# Substitutions in a minibinder against an Rrf2 family regulator

The starting design was a 64-residue helical minibinder, set against an Rrf2 family transcriptional regulator from Bacteroidota.

Target sequence: MLSQKCKYAIRAILHLATHTGTNEKKNIKVLAGELKIPTPYLGKILQGLVPKNIISSIKGPNGGFFMTEKNLKTPLITIVEAIDGLSFFETCGLGLEECSDTHPCPIHNDFKKIRTFYQNLLVKKTIGKFSVEIKDKEWSLVR

Starting binder: DESKYKEFLKSIIRVLKNYNGKDPSLLDDIQFALIFFWFANKPSMSDSVKKLFDEAVKILKKLQ

Structure prediction before any mutation:
């Protein structure tokens, strides 16, 4: 469905939006440590999203990443487009190399249904709105 | 829309039941999708939708 790079980006942006106030910066080492993602890898991902107005940064020793009100109004699908592009919608989406519309596996239609539902969620939800639904809970299935 | 929720969860369950062990990233993809589903829909889930969700999570955890 989504690349690992894209999943890390979504987790990091939602974590930041959920655990910090609007315009409140967080140091990349702290953010990466909280998410258990290598600092240089996460830093590169998030810096690549700054020029796309998905997230904001302040450079320097006291710098960090933060979410503006404009960033929070961005649909979640915009993160996917920025990292994986539109080809996400043209593939099986679950990483099965031999599963396609021309070479369907037994669960091919189930993958299409999962992808369609998922795509609708990413289009309809903004970063800010979805972060409120999380409400400082972890990105997990623990209930 | 309860029908769409059930169809999504039944599809997840079928994918998990057909998991062959070759691609562990598939389980991570399914987990990510279930987390999105949970947070997007938790205020409006019926008991029958919640039962399907819990079944999907149970199968996923057995595979991990």
């Amino acid at each position: 469905m989504l690349s690992q790079k894209c999943k890390y980006a979504i987790r990091a942006i939602l974590h930041l939006a959920t655990h910090t106030g609007t315009n409140e910066k967080k140091n990349i080492k702290v953010l990466a440590g909280e998410l258990k993602i290598p600092t240089p890898y996460l830093g590169k991902i998030l810096q690549g999203l700054v020029p796309k107005n998905i997230i904001s940064s302040i450079k320097g020793p006291n710098g960090g990443f933060f979410m503006t009100e404009k960033n929070l109004k961005t649909p979640l699908i915009t993160i996917v487009e920025a990292i994986d592009g539109l080809s996400f919608f043209e593939t099986c989406g679950l990483g099965l190399e031999e599963c396609s519309d021309t070479h369907p596996c037994p669960i091919h239609n189930d993958f299409k249904k999962i992808r369609t539902f998922y795509q609708n969620l990413l289009v309809k939800k903004t970063i800010g709105k979805f972060s409120v639904e999380i409400k400082d809970k972890e990105w997990s299935l623990v209930r | 829309d309860e029908s769409k929720y059930k169809e999504f969860l039944k599809s997840i369950i079928r994918v998990l039941k057909n998991y062959n062990g070759k691609d562990p990233s598939l389980l991570d993809d399914i987990q990510f999708a279930l987390i999105f589903f949970w947070f997007a829909n938790k205020p409006s889930m019926s008991d029958s939708v919640k039962k399907l969700f819990d079944e999907a999570v149970k199968i996923l955890k057995k595979l991990q």

The binder's first helix lay along the target's Asp110, Lys113, Ile114 and Phe117. Its second helix placed Asp28 and Asp29 in salt bridges with target Lys7, and Phe32, Ile35, Phe36 and Phe39 against a largely hydrophobic surface including target Tyr118, Phe130 and Trp139. All structures here, and every gain, loss or tie, were computed rather than measured.

Each candidate was built on the best design so far, called the template, and compared with it. Substitutions were always in the binder.

## Ser11 to Ala, Ile35 to Thr, Phe36 to Leu

What these substitutions did, basically, was leave predicted binding as it was. Ala11 gave up the hydrogen bond to target Asp110, Thr35 kept target Trp139 but not Ser140 or Leu141, and Leu36 traded target Ile10, Leu76 and Leu122 for Leu121. Gains and losses may have cancelled. The template stayed.

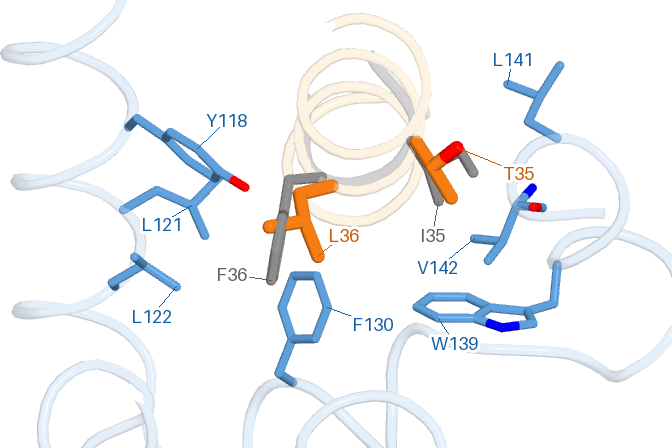
Phe36 to Leu and Ile35 to Thr near target Tyr118, Phe130 and Trp139, with old side chains gray, new ones orange and target residues blue. In every panel, a dashed line is a polar contact in that particular model; the text goes by what most predictions agree on, which may be fewer bonds.

## Asp29 to Gln, Asp54 to Leu

This pair was evaluated for its effect on predicted binding, and the call was strongly unfavorable. Asp29 had paired with target Lys7, while Asp54 only grazed target Arg143. The candidate could not be placed reliably on the target and was dropped. Neutral glutamine cannot form a salt bridge, a plausible but unisolated cause.

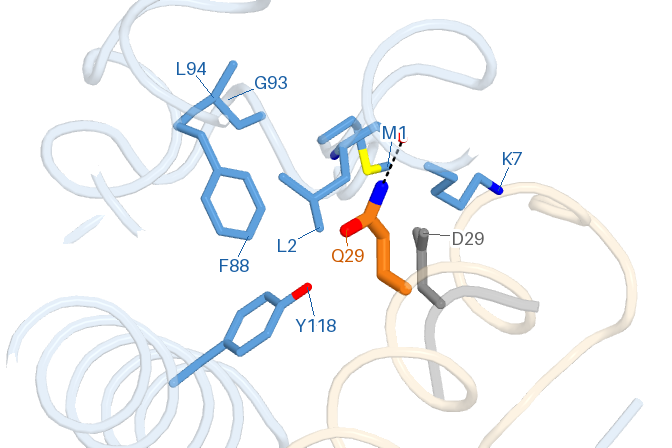
Asp29 to Gln near target Met1, Leu2 and Lys7.

## Asp29 to Glu

With this substitution, the binder's predicted affinity fell sharply. Glu29 kept the salt bridge to target Lys7 and added a hydrogen bond to the target's Leu2 backbone. However, binder Asp28 lost Lys7, and binder Phe32 lost both Lys7 and target Trp139. The extra methylene may have displaced its neighbors, suggesting that charge alone was not enough. Asp29 stayed.

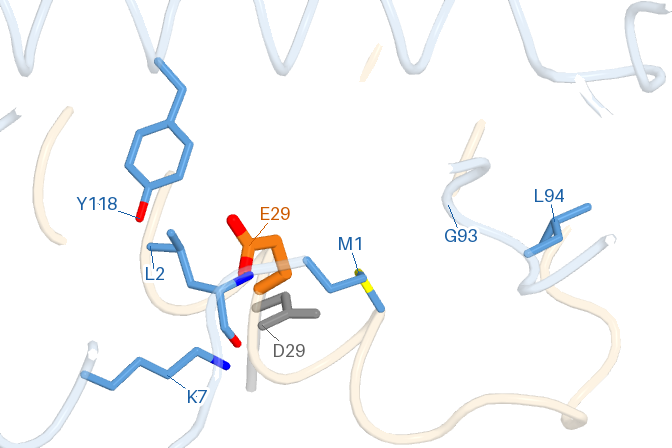
Asp29 to Glu near target Met1, Leu2, Lys7 and Tyr118.

## Asn18 to Phe, Phe36 to Ile, Ala40 to Met

Were the binder to take on these substitutions, the predicted result would be a large loss of binding. Phe18 newly reached target Pro106, and Met40 reached target Lys125 and Phe130, but Ile36 lost several partners, including target Trp139. Binder Phe32 also left target Arg11. Added bulk or the branched isoleucine may have disturbed the fit, and none was kept.

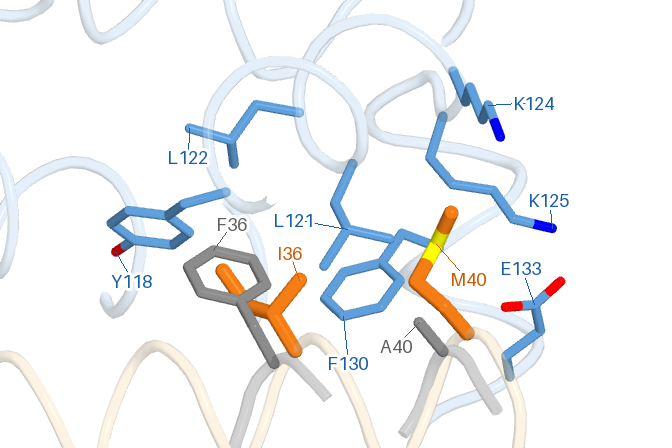
Phe36 to Ile and Ala40 to Met near target Tyr118, Leu121, Lys125 and Phe130.

## Gln31 to Glu, Lys42 to Arg

Against the template, this pair likely won on predicted binding. Glu31 lay against target Leu141 as glutamine had. Lys42 had sat near the like-charged target Lys137, whereas Arg42 hydrogen-bonded to the target's Glu133 backbone. Exchanging a repulsion for a hydrogen bond may have helped, though the substitutions were not separated. Despite losing the salt bridge from binder Asp28 to target Lys7, this became the template.

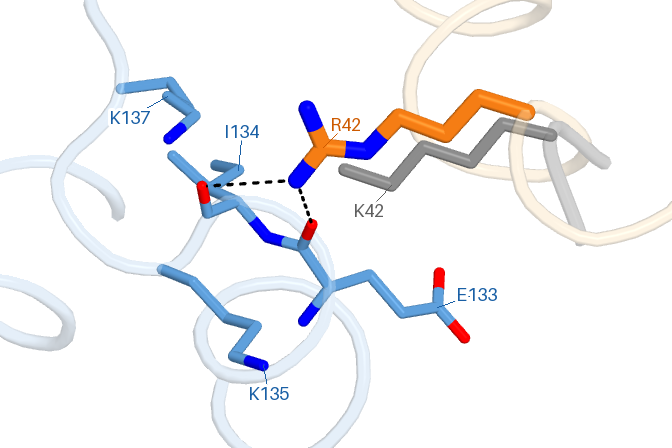
Lys42 to Arg near target Glu133, Lys135 and Lys137.

## Lys4 to Phe, Asp29 to Leu

If the binder underwent these substitutions, its complex was predicted to form far less readily. Lys4 had only brushed target Phe117, while Asp29 had supplied the remaining salt bridge to target Lys7. No dependable bound arrangement emerged, and the pair was discarded. Leucine would leave that lysine without its partner, though Phe4 may have shared the blame.

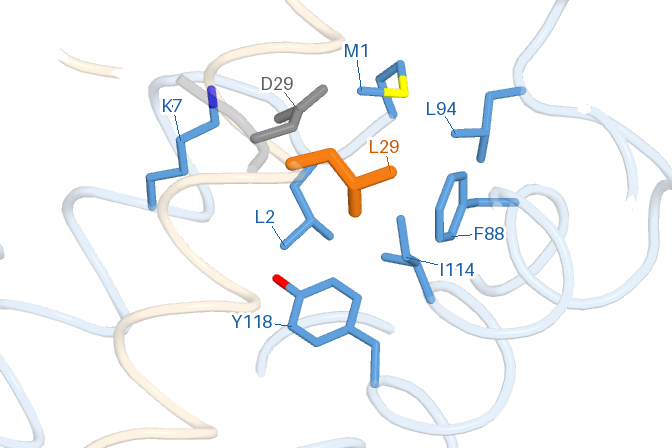
Asp29 to Leu near target Met1, Lys7 and Tyr118.

## Asp1 to Gln, Phe39 to Ile, Asn41 to Tyr

What this set did was boost predicted binding. Position 1 made no lasting target contact either way. Ile39 kept target Phe130 and Ile134, exchanging Lys137 and Trp139 for Glu133. Where Asn41 had hardly reached target Phe117, Tyr41 lay against both it and Leu121. Covering that hydrophobic patch with a ring was a plausible contributor, and all three substitutions entered the template.

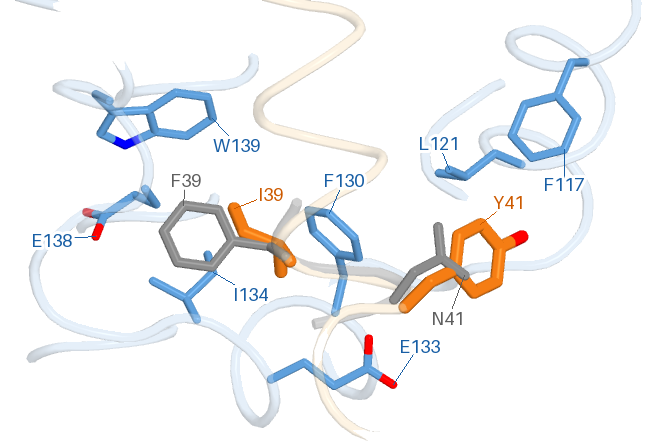
Phe39 to Ile and Asn41 to Tyr near target Phe117, Leu121, Phe130 and Ile134.

## Ile30 to Trp

The call on this substitution was unfavorable for predicted binding. Ile30 had only skimmed target Met1 and Ile114. Trp30 pressed against both and against target Phe111, which binder Leu26 no longer touched. The indole seemed to displace an existing contact rather than fill free space, and Ile30 stayed.

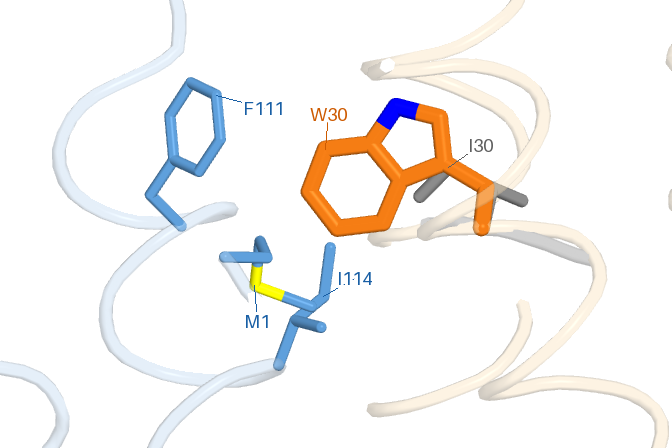
Ile30 to Trp near target Met1, Phe111 and Ile114.

## Phe8 to Trp

This modification made the binder's predicted affinity fall. Trp8 met the same target residues as Phe8, Ile114 and Phe117, so the contacts did not explain the loss. The template kept phenylalanine.

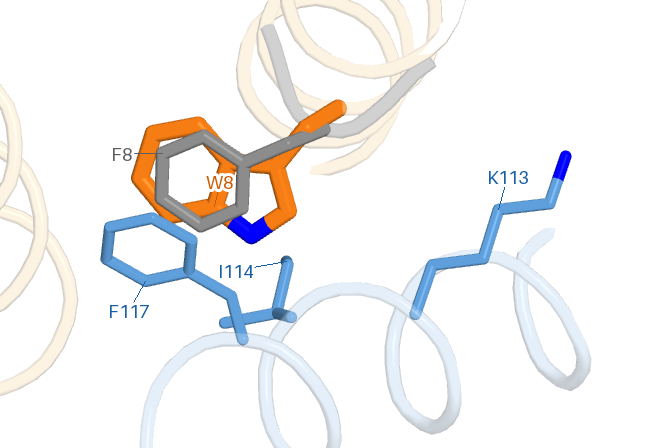
Phe8 to Trp near target Lys113, Ile114 and Phe117.

## Leu26 to Ile, Ile35 to Leu, Phe37 to Tyr

Were the binder to adopt this set, a large loss of binding would be expected. Ile26 moved from target Phe111 to Leu94, Leu35 lost target Leu141, and Tyr37 still met target Phe117. Binder Phe32 and Phe36 both lost target Trp139. These conservative changes together appeared to loosen the hydrophobic center of the interface, and were dropped.

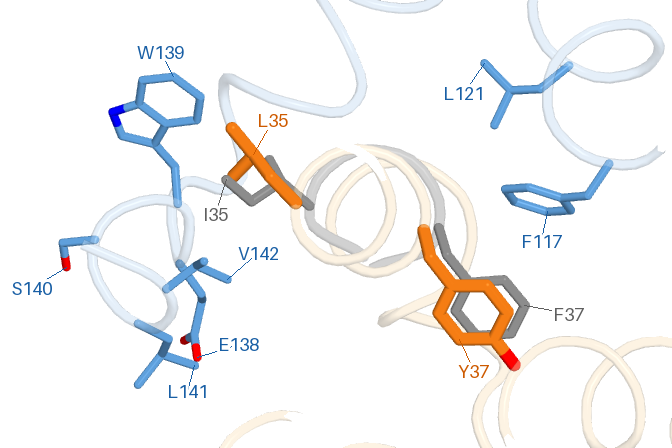
Ile35 to Leu and Phe37 to Tyr near target Phe117, Trp139 and Leu141.

## Glu31 to Asn, Ile35 to Met, Phe53 to Tyr

Against the template, this candidate likely lost on predicted binding. The shorter Asn31 gave up target Val142, which Glu31 touched in the template, while Met35 kept target Trp139 and Leu141. Tyr53, previously a marginal phenylalanine, hydrogen-bonded to Trp139, but binder Phe32 and Phe36 lost that residue. The polar gain perhaps failed to repay the lost packing, and the template stayed.

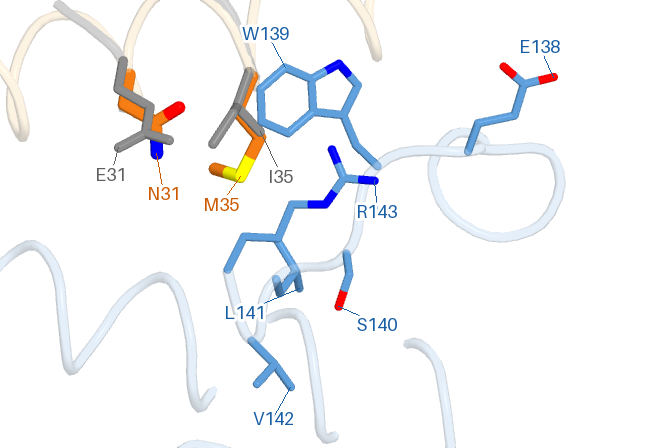
Ile35 to Met and Glu31 to Asn near target Trp139, Leu141, Val142 and Arg143.

## Glu31 to Leu, Phe37 to Tyr

With these substitutions, the complex was expected to form much less readily. Leu31 added target Leu141 to its contact with Val142, and Tyr37 remained on target Phe117. Yet binder Tyr5 lost Phe117, Phe36 lost target Trp139, and Tyr41 lost target Leu121. Tyr37 had now appeared in two large losses, so its hydroxyl was suspect, though never tested alone. Neither substitution was kept.

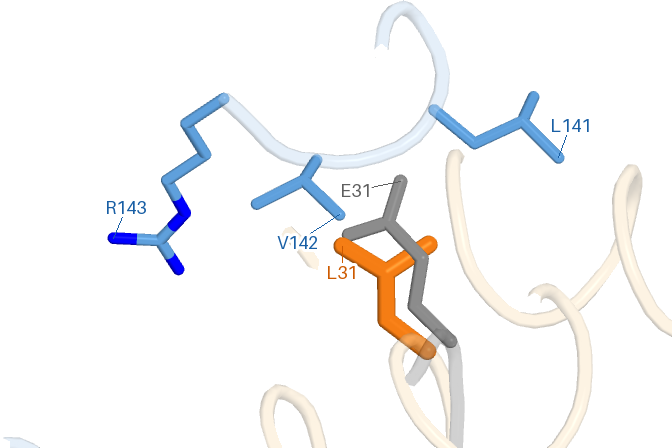
Glu31 to Leu near target Leu141, Val142 and Arg143.

## Phe8 to Ile, Ile30 to Met, Phe37 to Leu

What these substitutions did was reduce predicted binding. Ile8 traded target Ile114 for Lys113, Met30 settled against Ile114, and Leu37 kept target Phe117. New hydrogen bonds to target Tyr118 and Glu138 appeared, but binder Phe36 lost target Trp139 and Tyr41 lost target Leu121. Removing aromatic rings beside Phe117 may have been the cost. The template was unchanged.

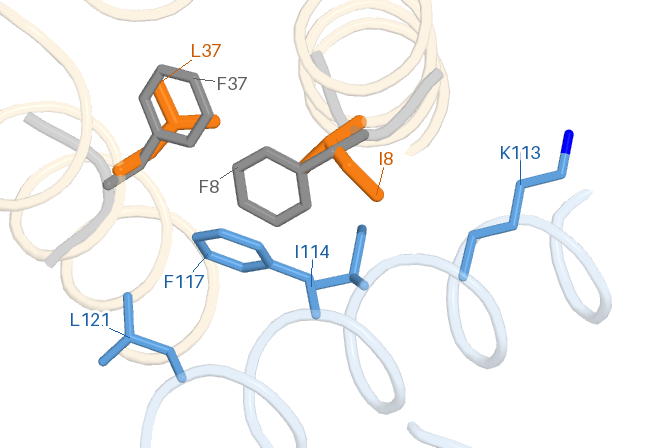
Phe8 to Ile and Phe37 to Leu near target Lys113, Ile114 and Phe117.

## Phe36 to Leu

Evaluated alone, this substitution was called favorable for predicted binding. Leu36 kept target Tyr118, Phe130 and Trp139 while releasing Ile10, Leu121 and Leu122. Binder Ala40 now reached target Phe130, Lys4 reached target Phe117, and Arg42 no longer sat near the like-charged target Lys135. The smaller side chain may have let the helices settle better. Its earlier tie had involved other substitutions and a different template. This time it was carried forward.

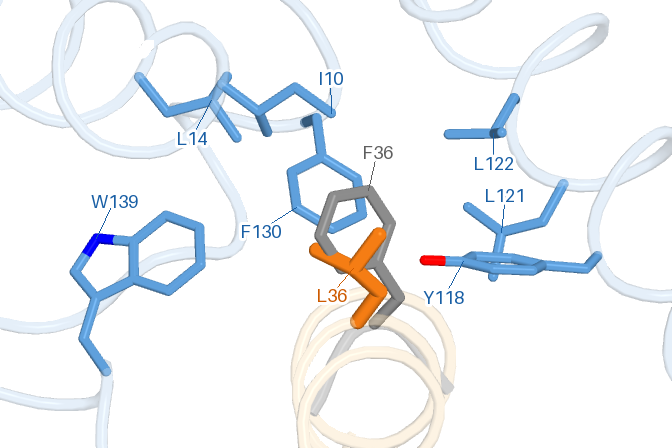
Phe36 to Leu near target Ile10, Tyr118, Phe130 and Trp139.

## Ser3 to Glu, Asp29 to Glu, Lys50 to Arg

Through these substitutions, predicted affinity fell. Positions 3 and 50 had no stable target contact before or after. Glu29 kept target Lys7, moved its backbone hydrogen bond from target Met1 to Leu2, and gained one to target Tyr118. Binder Lys4 left target Phe117, and Arg42 again approached target Lys135. The longer acid may have shifted the binder, and the set was dropped.

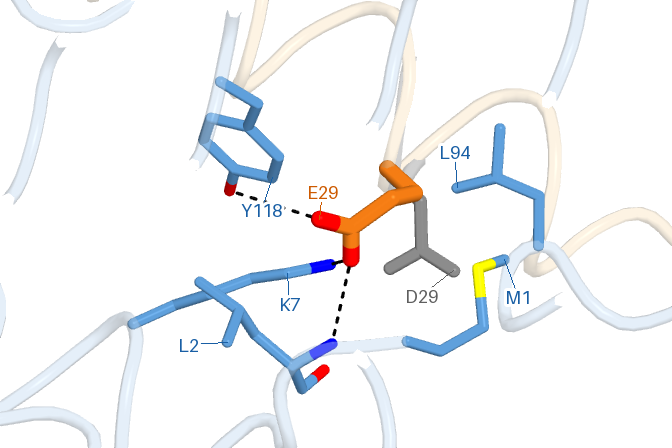
Asp29 to Glu near target Met1, Leu2, Lys7 and Tyr118.

## Asp29 to Glu, Pro43 to Lys

Were the binder to take on this pair, the predicted result would be a loss of binding. Lys43 formed a salt bridge with target Glu133, which proline had scarcely approached. Glu29 again bonded to target Lys7, Tyr118 and the Leu2 backbone, with the same side effects at binder Lys4 and Arg42. Given its loss alone, Glu29 was the likelier cause. The template stayed.

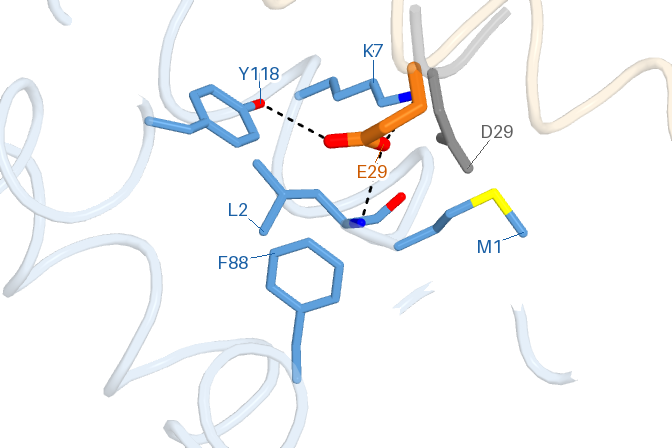
Asp29 to Glu beside target Met1, Lys7 and Tyr118.

## The resulting design

The best design carried Asp1 to Gln, Gln31 to Glu, Phe36 to Leu, Phe39 to Ile, Asn41 to Tyr and Lys42 to Arg. It was predicted to bind far better than the start, with a confidently modelled interface in which binder Arg42 now formed a salt bridge with target Glu138.

Final binder: QESKYKEFLKSIIRVLKNYNGKDPSLLDDIEFALILFWIAYRPSMSDSVKKLFDEAVKILKKLQ

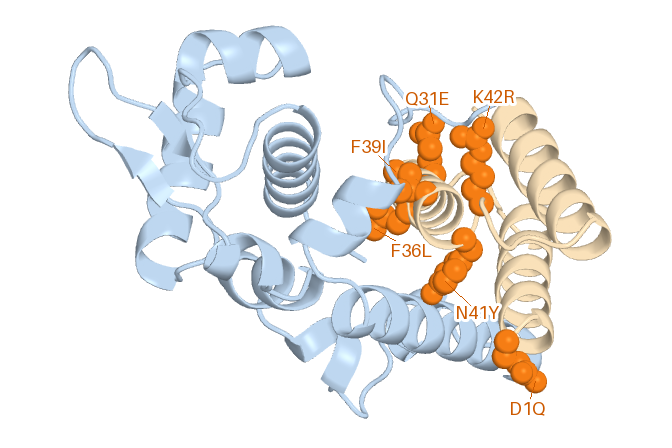
The whole final complex, with the target pale blue, the binder pale orange and side chains that differ from the start as orange spheres.

## What the target wanted

The predictions favored a hydrophobic center with closely fitted side chains. Binder Phe32, Ile35, Leu36 and Ile39 surrounded target Trp139, with leucine preferred over phenylalanine at 36. Binder Tyr5, Phe8, Phe37 and Tyr41 gathered aromatic rings around target Phe117.

Among polar positions, the predictions most clearly favored a short acid, Asp29, facing target Lys7. Every candidate that replaced it lost, even with glutamate. Binder Glu7, Ser11 and Arg14 retained their polar contacts with target Lys113 and Asp110. Glu31, Ile39, Tyr41 and Arg42 were supported only as parts of combinations.

The predictions argued against tryptophan at binder positions 8 and 30 and, less certainly, tyrosine at 37. New contacts often failed to help when existing packing against target Phe111, Phe117 or Trp139 was lost.